Student: A tryptophan sits in a loop of our target, a DUF3575 domain-containing protein from Bacteroidia, with two helices of a minibinder lying against it.

The target sequence is MVAIVLLCTFSGTYAQVAGVKTNLIVDATTTMNVGLEIATAPKNTLDLYVNWNPWEPGGGRLIKHLLIQPEYRFWFCEKFAGSFLGVHLHGGLFNMAGVKLPFNMYPGLRDNRYEGEFIGGGVSYGYQWVLSKSWNLEANVGAGYAYINYDKYQCGNCGKRLEKDRDKHYFGPTKAALSIVYVF

The starting binder, our first reference, is DLAEKLKKFLEKLIKFKIFQFKFYFFLVKKKANGEDDDEKEEKMEKEMEKLREEMVEAMFEFLEELANQ

Predicted structure:
Amino acid sequence: MVAIVLLCTFSGTYAQVAGVKTNLIVDATTTMNVGLEIATAPKNTLDLYVNWNPWEPGGGRLIKHLLIQPEYRFWFCEKFAGSFLGVHLHGGLFNMAGVKLPFNMYPGLRDNRYEGEFIGGGVSYGYQWVLSKSWNLEANVGAGYAYINYDKYQCGNCGKRLEKDRDKHYFGPTKAALSIVYVF
Amino acid sequence: DLAEKLKKFLEKLIKFKIFQFKFYFFLVKKKANGEDDDEKEEKMEKEMEKLREEMVEAMFEFLEELANQ
Repeated sequence: MVAIVLLCTFSGTYAQVAGVKTNLIVDATTTMNVGLEIATAPKNTLDLYVNWNPWEPGGGRLIKHLLIQPEYRFWFCEKFAGSFLGVHLHGGLFNMAGVKLPFNMYPGLRDNRYEGEFIGGGVSYGYQWVLSKSWNLEANVGAGYAYINYDKYQCGNCGKRLEKDRDKHYFGPTKAALSIVYVF
Repeated sequence: DLAEKLKKFLEKLIKFKIFQFKFYFFLVKKKANGEDDDEKEEKMEKEMEKLREEMVEAMFEFLEELANQ
């Protein structure tokens, strides 16, 4: 009751306080994703974004992963319109095998299973186009750092460990988004 | 035109996201219960792929119209 009344009151002022989003680039893949962006000030927002894929399609292939990526955004003019800069943290888990990446990146993923975790952070630049009263389109790209710790296994389901407790430092793109946003 | 293509895209997107949610929760429930229902999984996977393709097509039609503004 109270939450419904507060929403109706806000609607009467036409103030936008939050957005629910999905990254269309990720939606074109097999990964489920959703984001919630919340206004914290007239020119600031907090974006909470999650990717999740629990799927094991078979044939020794695994594409399981979980990504959590909170981002604090500084808008040039006003929240939910135009350009912004962001600072984000990211972390998650993965268990992947039998995956072919473009440009022959990380060819070991085709033949072996990698299971591990990562944590890091980065910066981003983005832009939201106002499409209608309630819908925005967002483009957002970012780069940064991730610390990755993993084990390497021979195959997707065989379980034989080839390498244990390996680490990798990643520098590069950390965010690529083309999102549809419902703003309320 | 643009508004019409946005509406079509959003309808396809919402339909896809709802089914994707159902499919992935089915996968989690199947694993948690130790069930082996590969026939249902394959059927749902095909439907999800169909809905995703329809959404992607509508998305590109909308984005092309937006770029022509």

Tutor: That is target Trp55. Every structure and outcome we discuss is computed by a prediction model, with no binding measured.

Student: Binder Glu49, in helix 2, has no steady target contact. What does E49Y do?

Tutor: The design ranks about level, so the reference stays. Tyrosine reaches target Thr30 and Trp55, but contacts with target Asp27 and Ala28 are lost elsewhere, perhaps cancelling the gain.

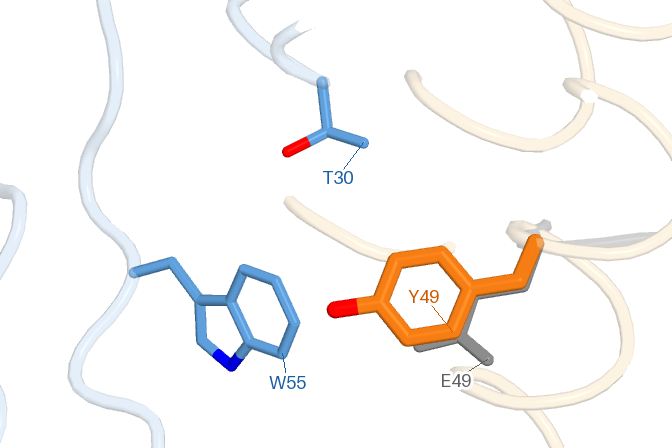
E49Y beside target Thr30 and Trp55, with the old side chain gray, the new orange and target residues blue. These views use one predicted model apiece and draw its polar contacts as dashes; the text follows the consensus of the predictions, so the two can differ.

Student: Near the end of helix 2, Leu66 touches target Leu131. How about L66F?

Tutor: The modelled interface improves, making this the reference. Phenylalanine keeps Leu131 and adds target Trp129 and Leu137, so the larger ring probably covers more of this hydrophobic patch.

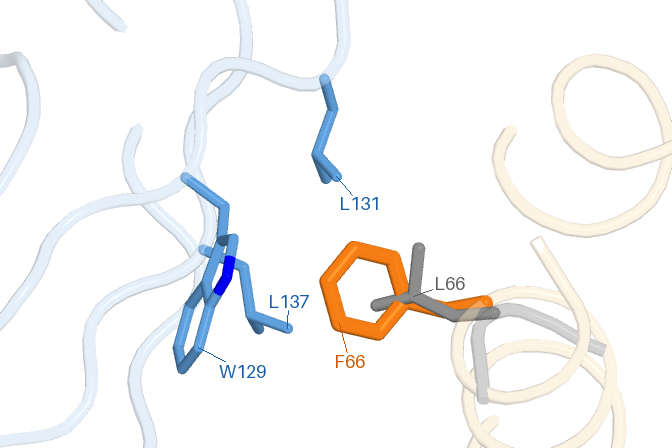
L66F with target Trp129, Leu131 and Leu137.

Student: Glu45, also in helix 2, rests on target Trp55. What if E45R reverses its charge?

Tutor: The ranking hardly moves, and the edit is dropped. Arginine gives up Trp55 and only grazes target Glu56, so the opposite charges apparently contribute little.

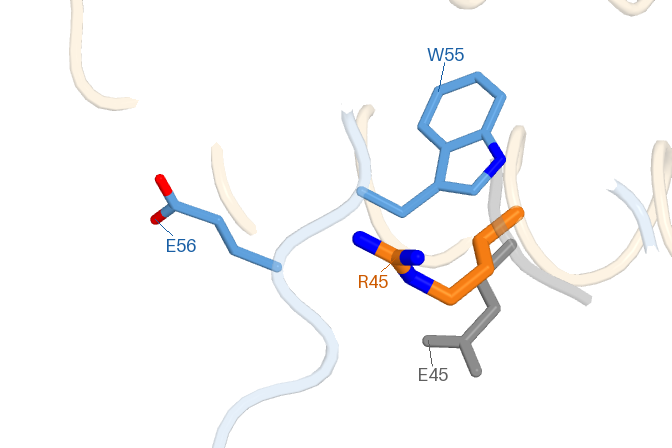
E45R with target Trp55 and Glu56.

Student: Y24F/E45Y changes that glutamate along with Tyr24 in helix 1, which hydrogen-bonds to the target's Thr30 backbone and touches Thr30, Met32 and Pro54.

Tutor: This design is predicted to bind better and becomes the reference. Phe24 loses the hydrogen bond but keeps Met32 and Pro54, while Tyr45 lies against target Trp55 and Pro57. Aromatic rings suit tryptophan and proline surfaces, though this pair alone cannot assign credit.

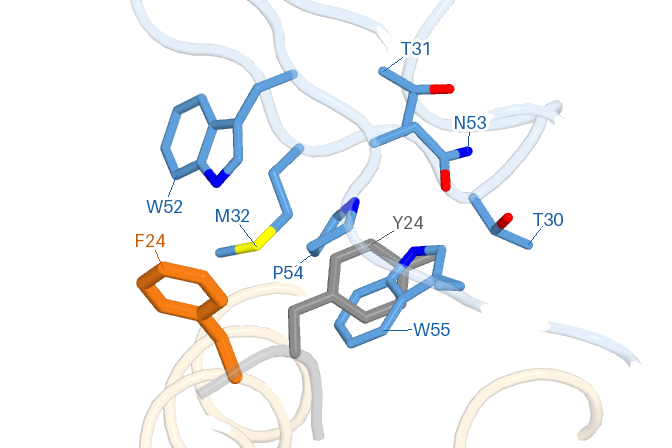
Y24F with target Thr30, Met32, Pro54, Trp55 and their neighbours.

Student: In helix 1, Phe16 now leans on target Asp27. Does F16H matter?

Tutor: The modelled interface is about as good, and the reference stands. Histidine merely brushes target Asp27 and Thr30, suggesting that the phenylalanine contact is dispensable.

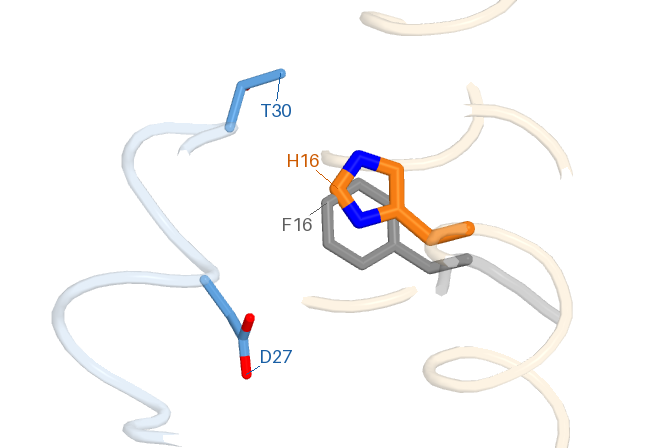
F16H with target Asp27 and Thr30.

Student: Leu13 touches target Thr22 and Leu24. Lys17 forms a salt bridge with target Asp27 and hydrogen-bonds to Thr22 and the Asn33 backbone. What about L13Q/K17N?

Tutor: It ranks far lower and is discarded. Gln13 hydrogen-bonds to Thr22 but leaves Leu24, and Asn17, probably too short, holds no steady contact. Either the lost packing or the lost polar network could be responsible.

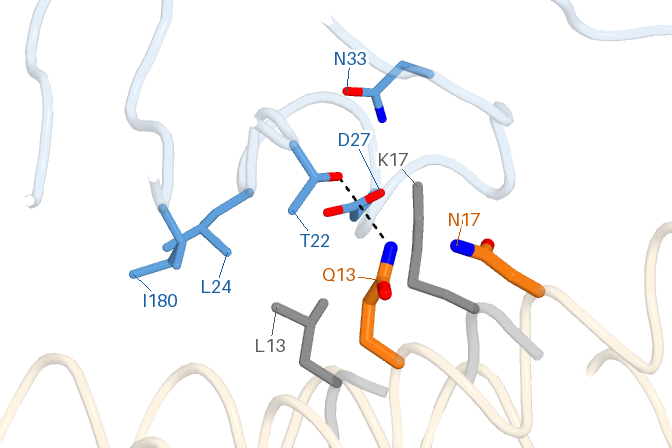
L13Q/K17N with target Thr22, Leu24, Asp27, Asn33 and Ile180.

Student: Binder Phe23 sits against target Trp55, and F23Y adds a hydroxyl to it.

Tutor: Predicted binding is worse, so phenylalanine stays. Tyrosine still touches Trp55, and the contacts don't explain the drop.

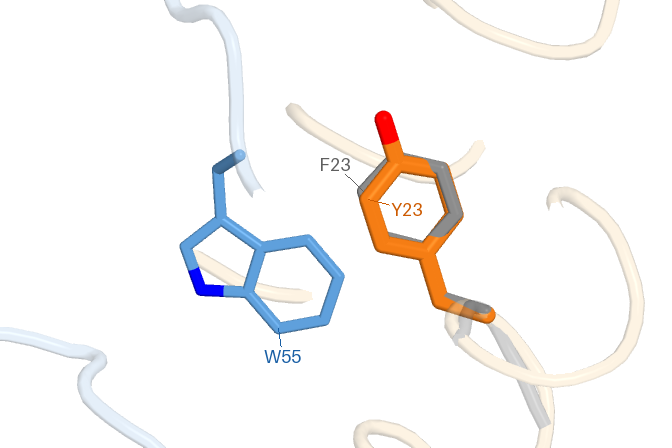
F23Y with target Trp55.

Student: And F66Y, where our phenylalanine covers target Trp129, Leu131 and Leu137?

Tutor: The modelled interface deteriorates, and we keep Phe66. Tyrosine retains only Leu131, and binder Leu63 loses target Leu178. A polar hydroxyl probably fits poorly in this oily patch.

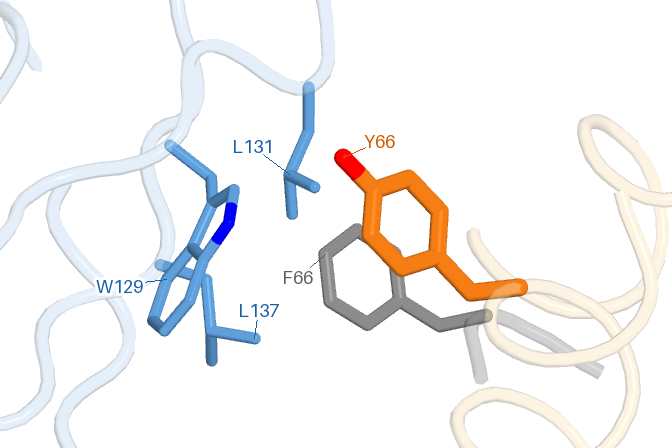
F66Y with target Trp129, Leu131 and Leu137.

Student: L27I/L63N edits both helices, where binder Leu27 meets target Trp55 and Leu63 meets target Leu178.

Tutor: The design is predicted to bind far worse and is set aside. Ile27 still touches Trp55, but Asn63 has no steady partner, and binder Phe66 loses target Leu137. I suspect the polar asparagine, although neither edit appears alone.

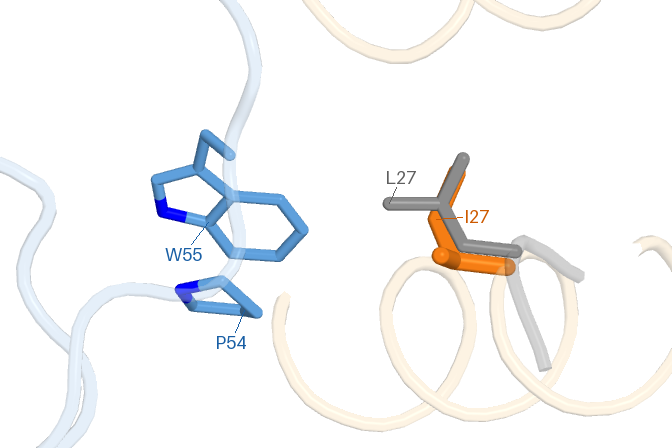
L27I with target Pro54 and Trp55.

Student: Back to Lys17, with its links to target Thr22, Asp27 and Asn33. What happens with K17Y?

Tutor: It ranks higher and takes over as the reference. Tyrosine hydrogen-bonds to all three and packs against target Asp27 and Met32. The salt bridge is evidently replaceable: tyrosine seems to supply the reach that asparagine lacks, plus a ring for packing.

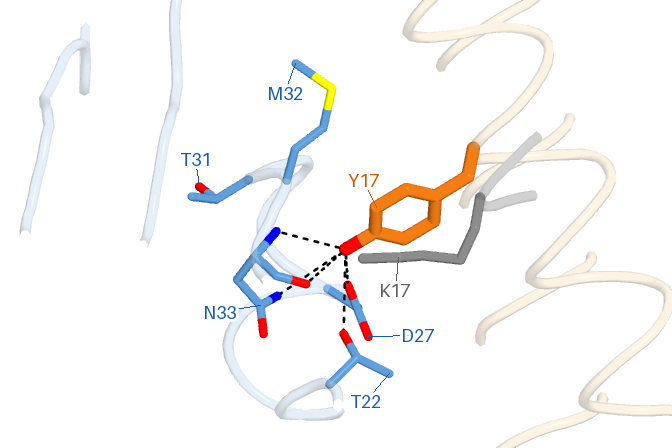
K17Y with target Thr22, Asp27, Thr31, Met32 and Asn33.

Student: Binder Leu6 now contacts target Trp135 and Ile180, and binder Met55 contacts target Asp27. How does L6Q/M55R fare?

Tutor: The modelled interface deteriorates sharply, so neither edit stays. Gln6 keeps both neighbours, and Arg55 hydrogen-bonds to the target backbone at Asp27 and Thr29, but binder Tyr17 loses its bond to target Thr22. That loss, or a polar amide against hydrophobic residues, may outweigh the new bonds.

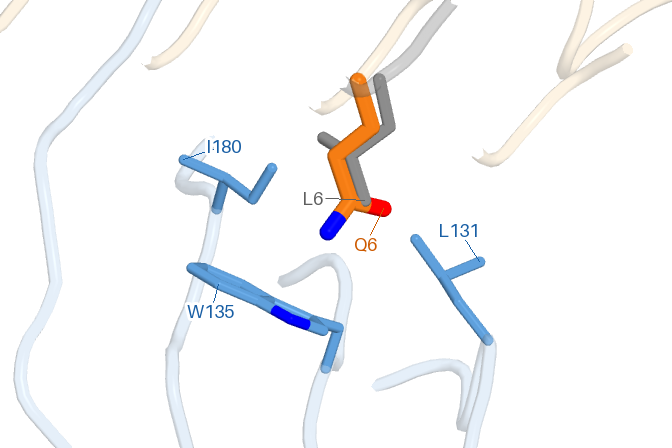
L6Q with target Leu131, Trp135 and Ile180.

Student: In helix 1, Leu10 touches target Trp135, while Gln20 touches target Met32 and Trp55. What about L10V/Q20I?

Tutor: That ranks lower, leaving the reference in place. Both new residues keep the same partners, so the cause is unclear. Valine and isoleucine branch close to the backbone and generally suit helices less well, which might contribute.

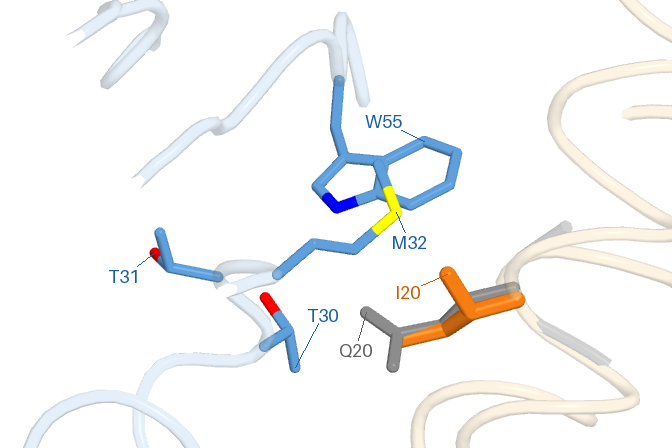
Q20I with target Thr30, Thr31, Met32 and Trp55.

Student: L2M/Q20K changes the same glutamine, together with Leu2, which only skims target Leu131.

Tutor: It is predicted to bind worse and isn't kept. Met2 settles onto Leu131 and Lys20 retains target Met32 and Trp55, but binder Tyr17 and Tyr45 lose hydrogen bonds to target Thr22 and the Glu56 backbone, respectively. Glutamine may fit best here, though both its replacements come with another edit.

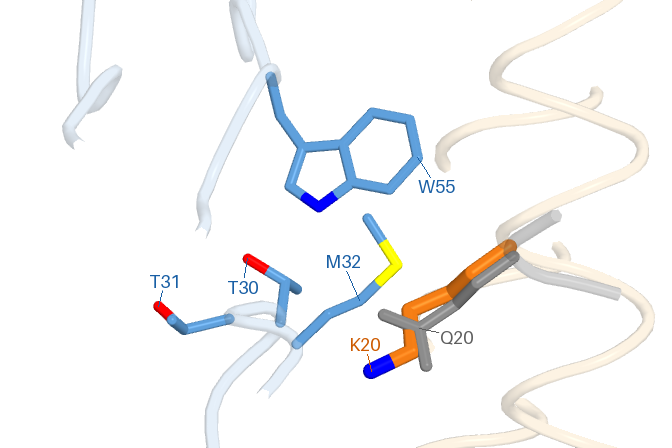
Q20K with target Thr30, Thr31, Met32 and Trp55.

Student: Met48, in helix 2, lies against target Thr30 and Trp55. What does M48E do?

Tutor: The ranking falls a long way, and methionine stays. Glutamate scarcely reaches Thr30 and leaves Trp55, as does binder Tyr45. A charge probably disrupts the nonpolar cluster around the tryptophan.

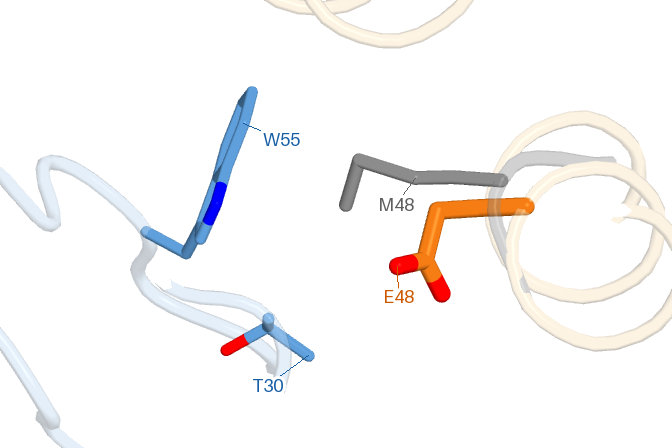
M48E with target Thr30 and Trp55.

Student: Binder Phe24 now touches target Trp52, Pro54 and Trp55. Suppose F24Y restores the original tyrosine?

Tutor: Predicted binding is essentially unchanged, so Phe24 remains. Tyrosine has the same partners. Either ring seems to serve, which points to E45Y as the likelier source of the earlier paired gain.

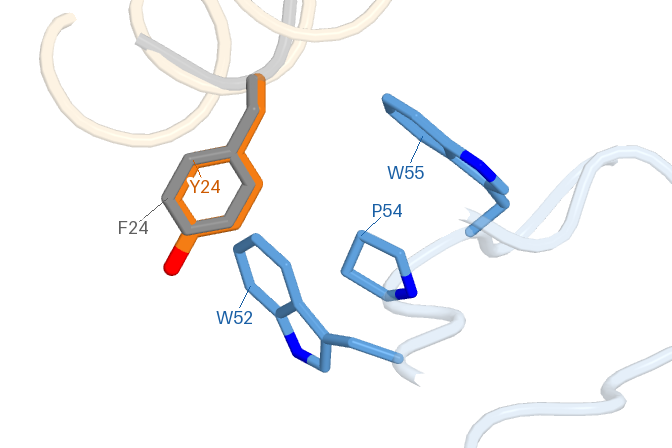
F24Y with target Trp52, Pro54 and Trp55.

Student: F23L/F66L replaces two rings, one on target Trp55 and the other on target Trp129, Leu131 and Leu137.

Tutor: It ranks about the same, and the reference holds. Leu23 keeps Trp55, while Leu66 keeps only Leu131. Given the earlier gain from L66F, the contacts don't explain this tie. Leu23 might compensate, or Phe66 may matter less in this background.

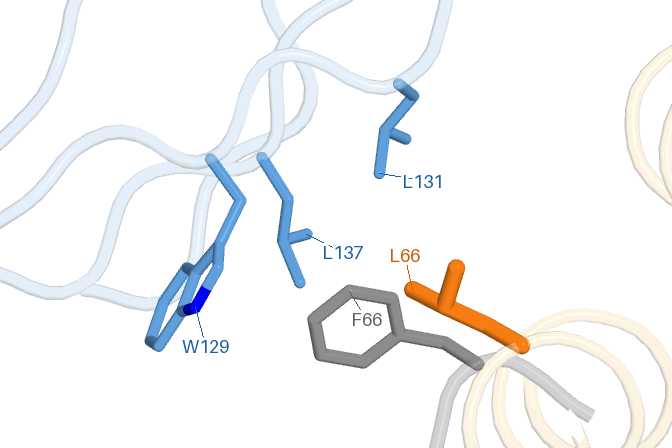
F66L with target Trp129, Leu131 and Leu137.

Student: Which design is best overall?

Tutor: The one carrying K17Y/Y24F/E45Y/L66F. It ranks far higher than the start, with a confidently predicted interface.

Its sequence is DLAEKLKKFLEKLIKFYIFQFKFFFFLVKKKANGEDDDEKEEKMYKEMEKLREEMVEAMFEFLEEFANQ

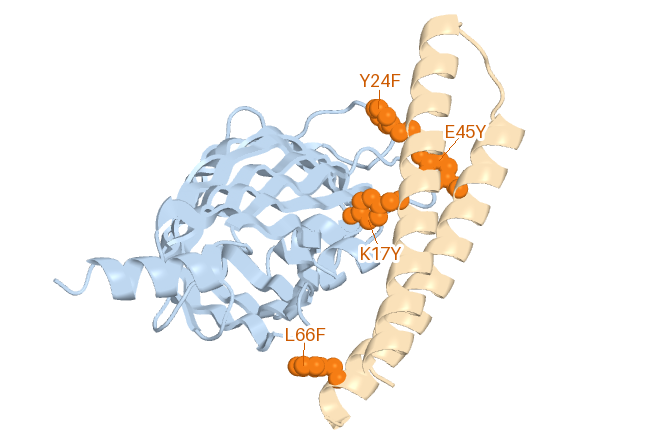
The final complex, with the target pale blue, the binder pale orange and side chains that differ from the start as orange spheres.

Student: So what does this target want from a binder?

Tutor: Around target Trp55, the predictions favor largely nonpolar packing: an aromatic ring at binder position 24, tyrosine at 45, methionine at 48, and phenylalanine or perhaps leucine at 23. At binder position 17, they favor tyrosine, which reaches target Thr22, Asp27 and Asn33 while packing against Met32.

Along the target's hydrophobic stretch of Trp129, Leu131, Trp135, Leu137, Leu178 and Ile180, they favor phenylalanine at binder position 66, with leucine tolerated in one pairing. Paired edits also suggest keeping the binder's leucines at 6, 10, 13 and 63, and its glutamine at 20.

They disfavor glutamate at binder position 48, tyrosine at 23 or 66 and, less certainly, polar amides in place of the interface leucines.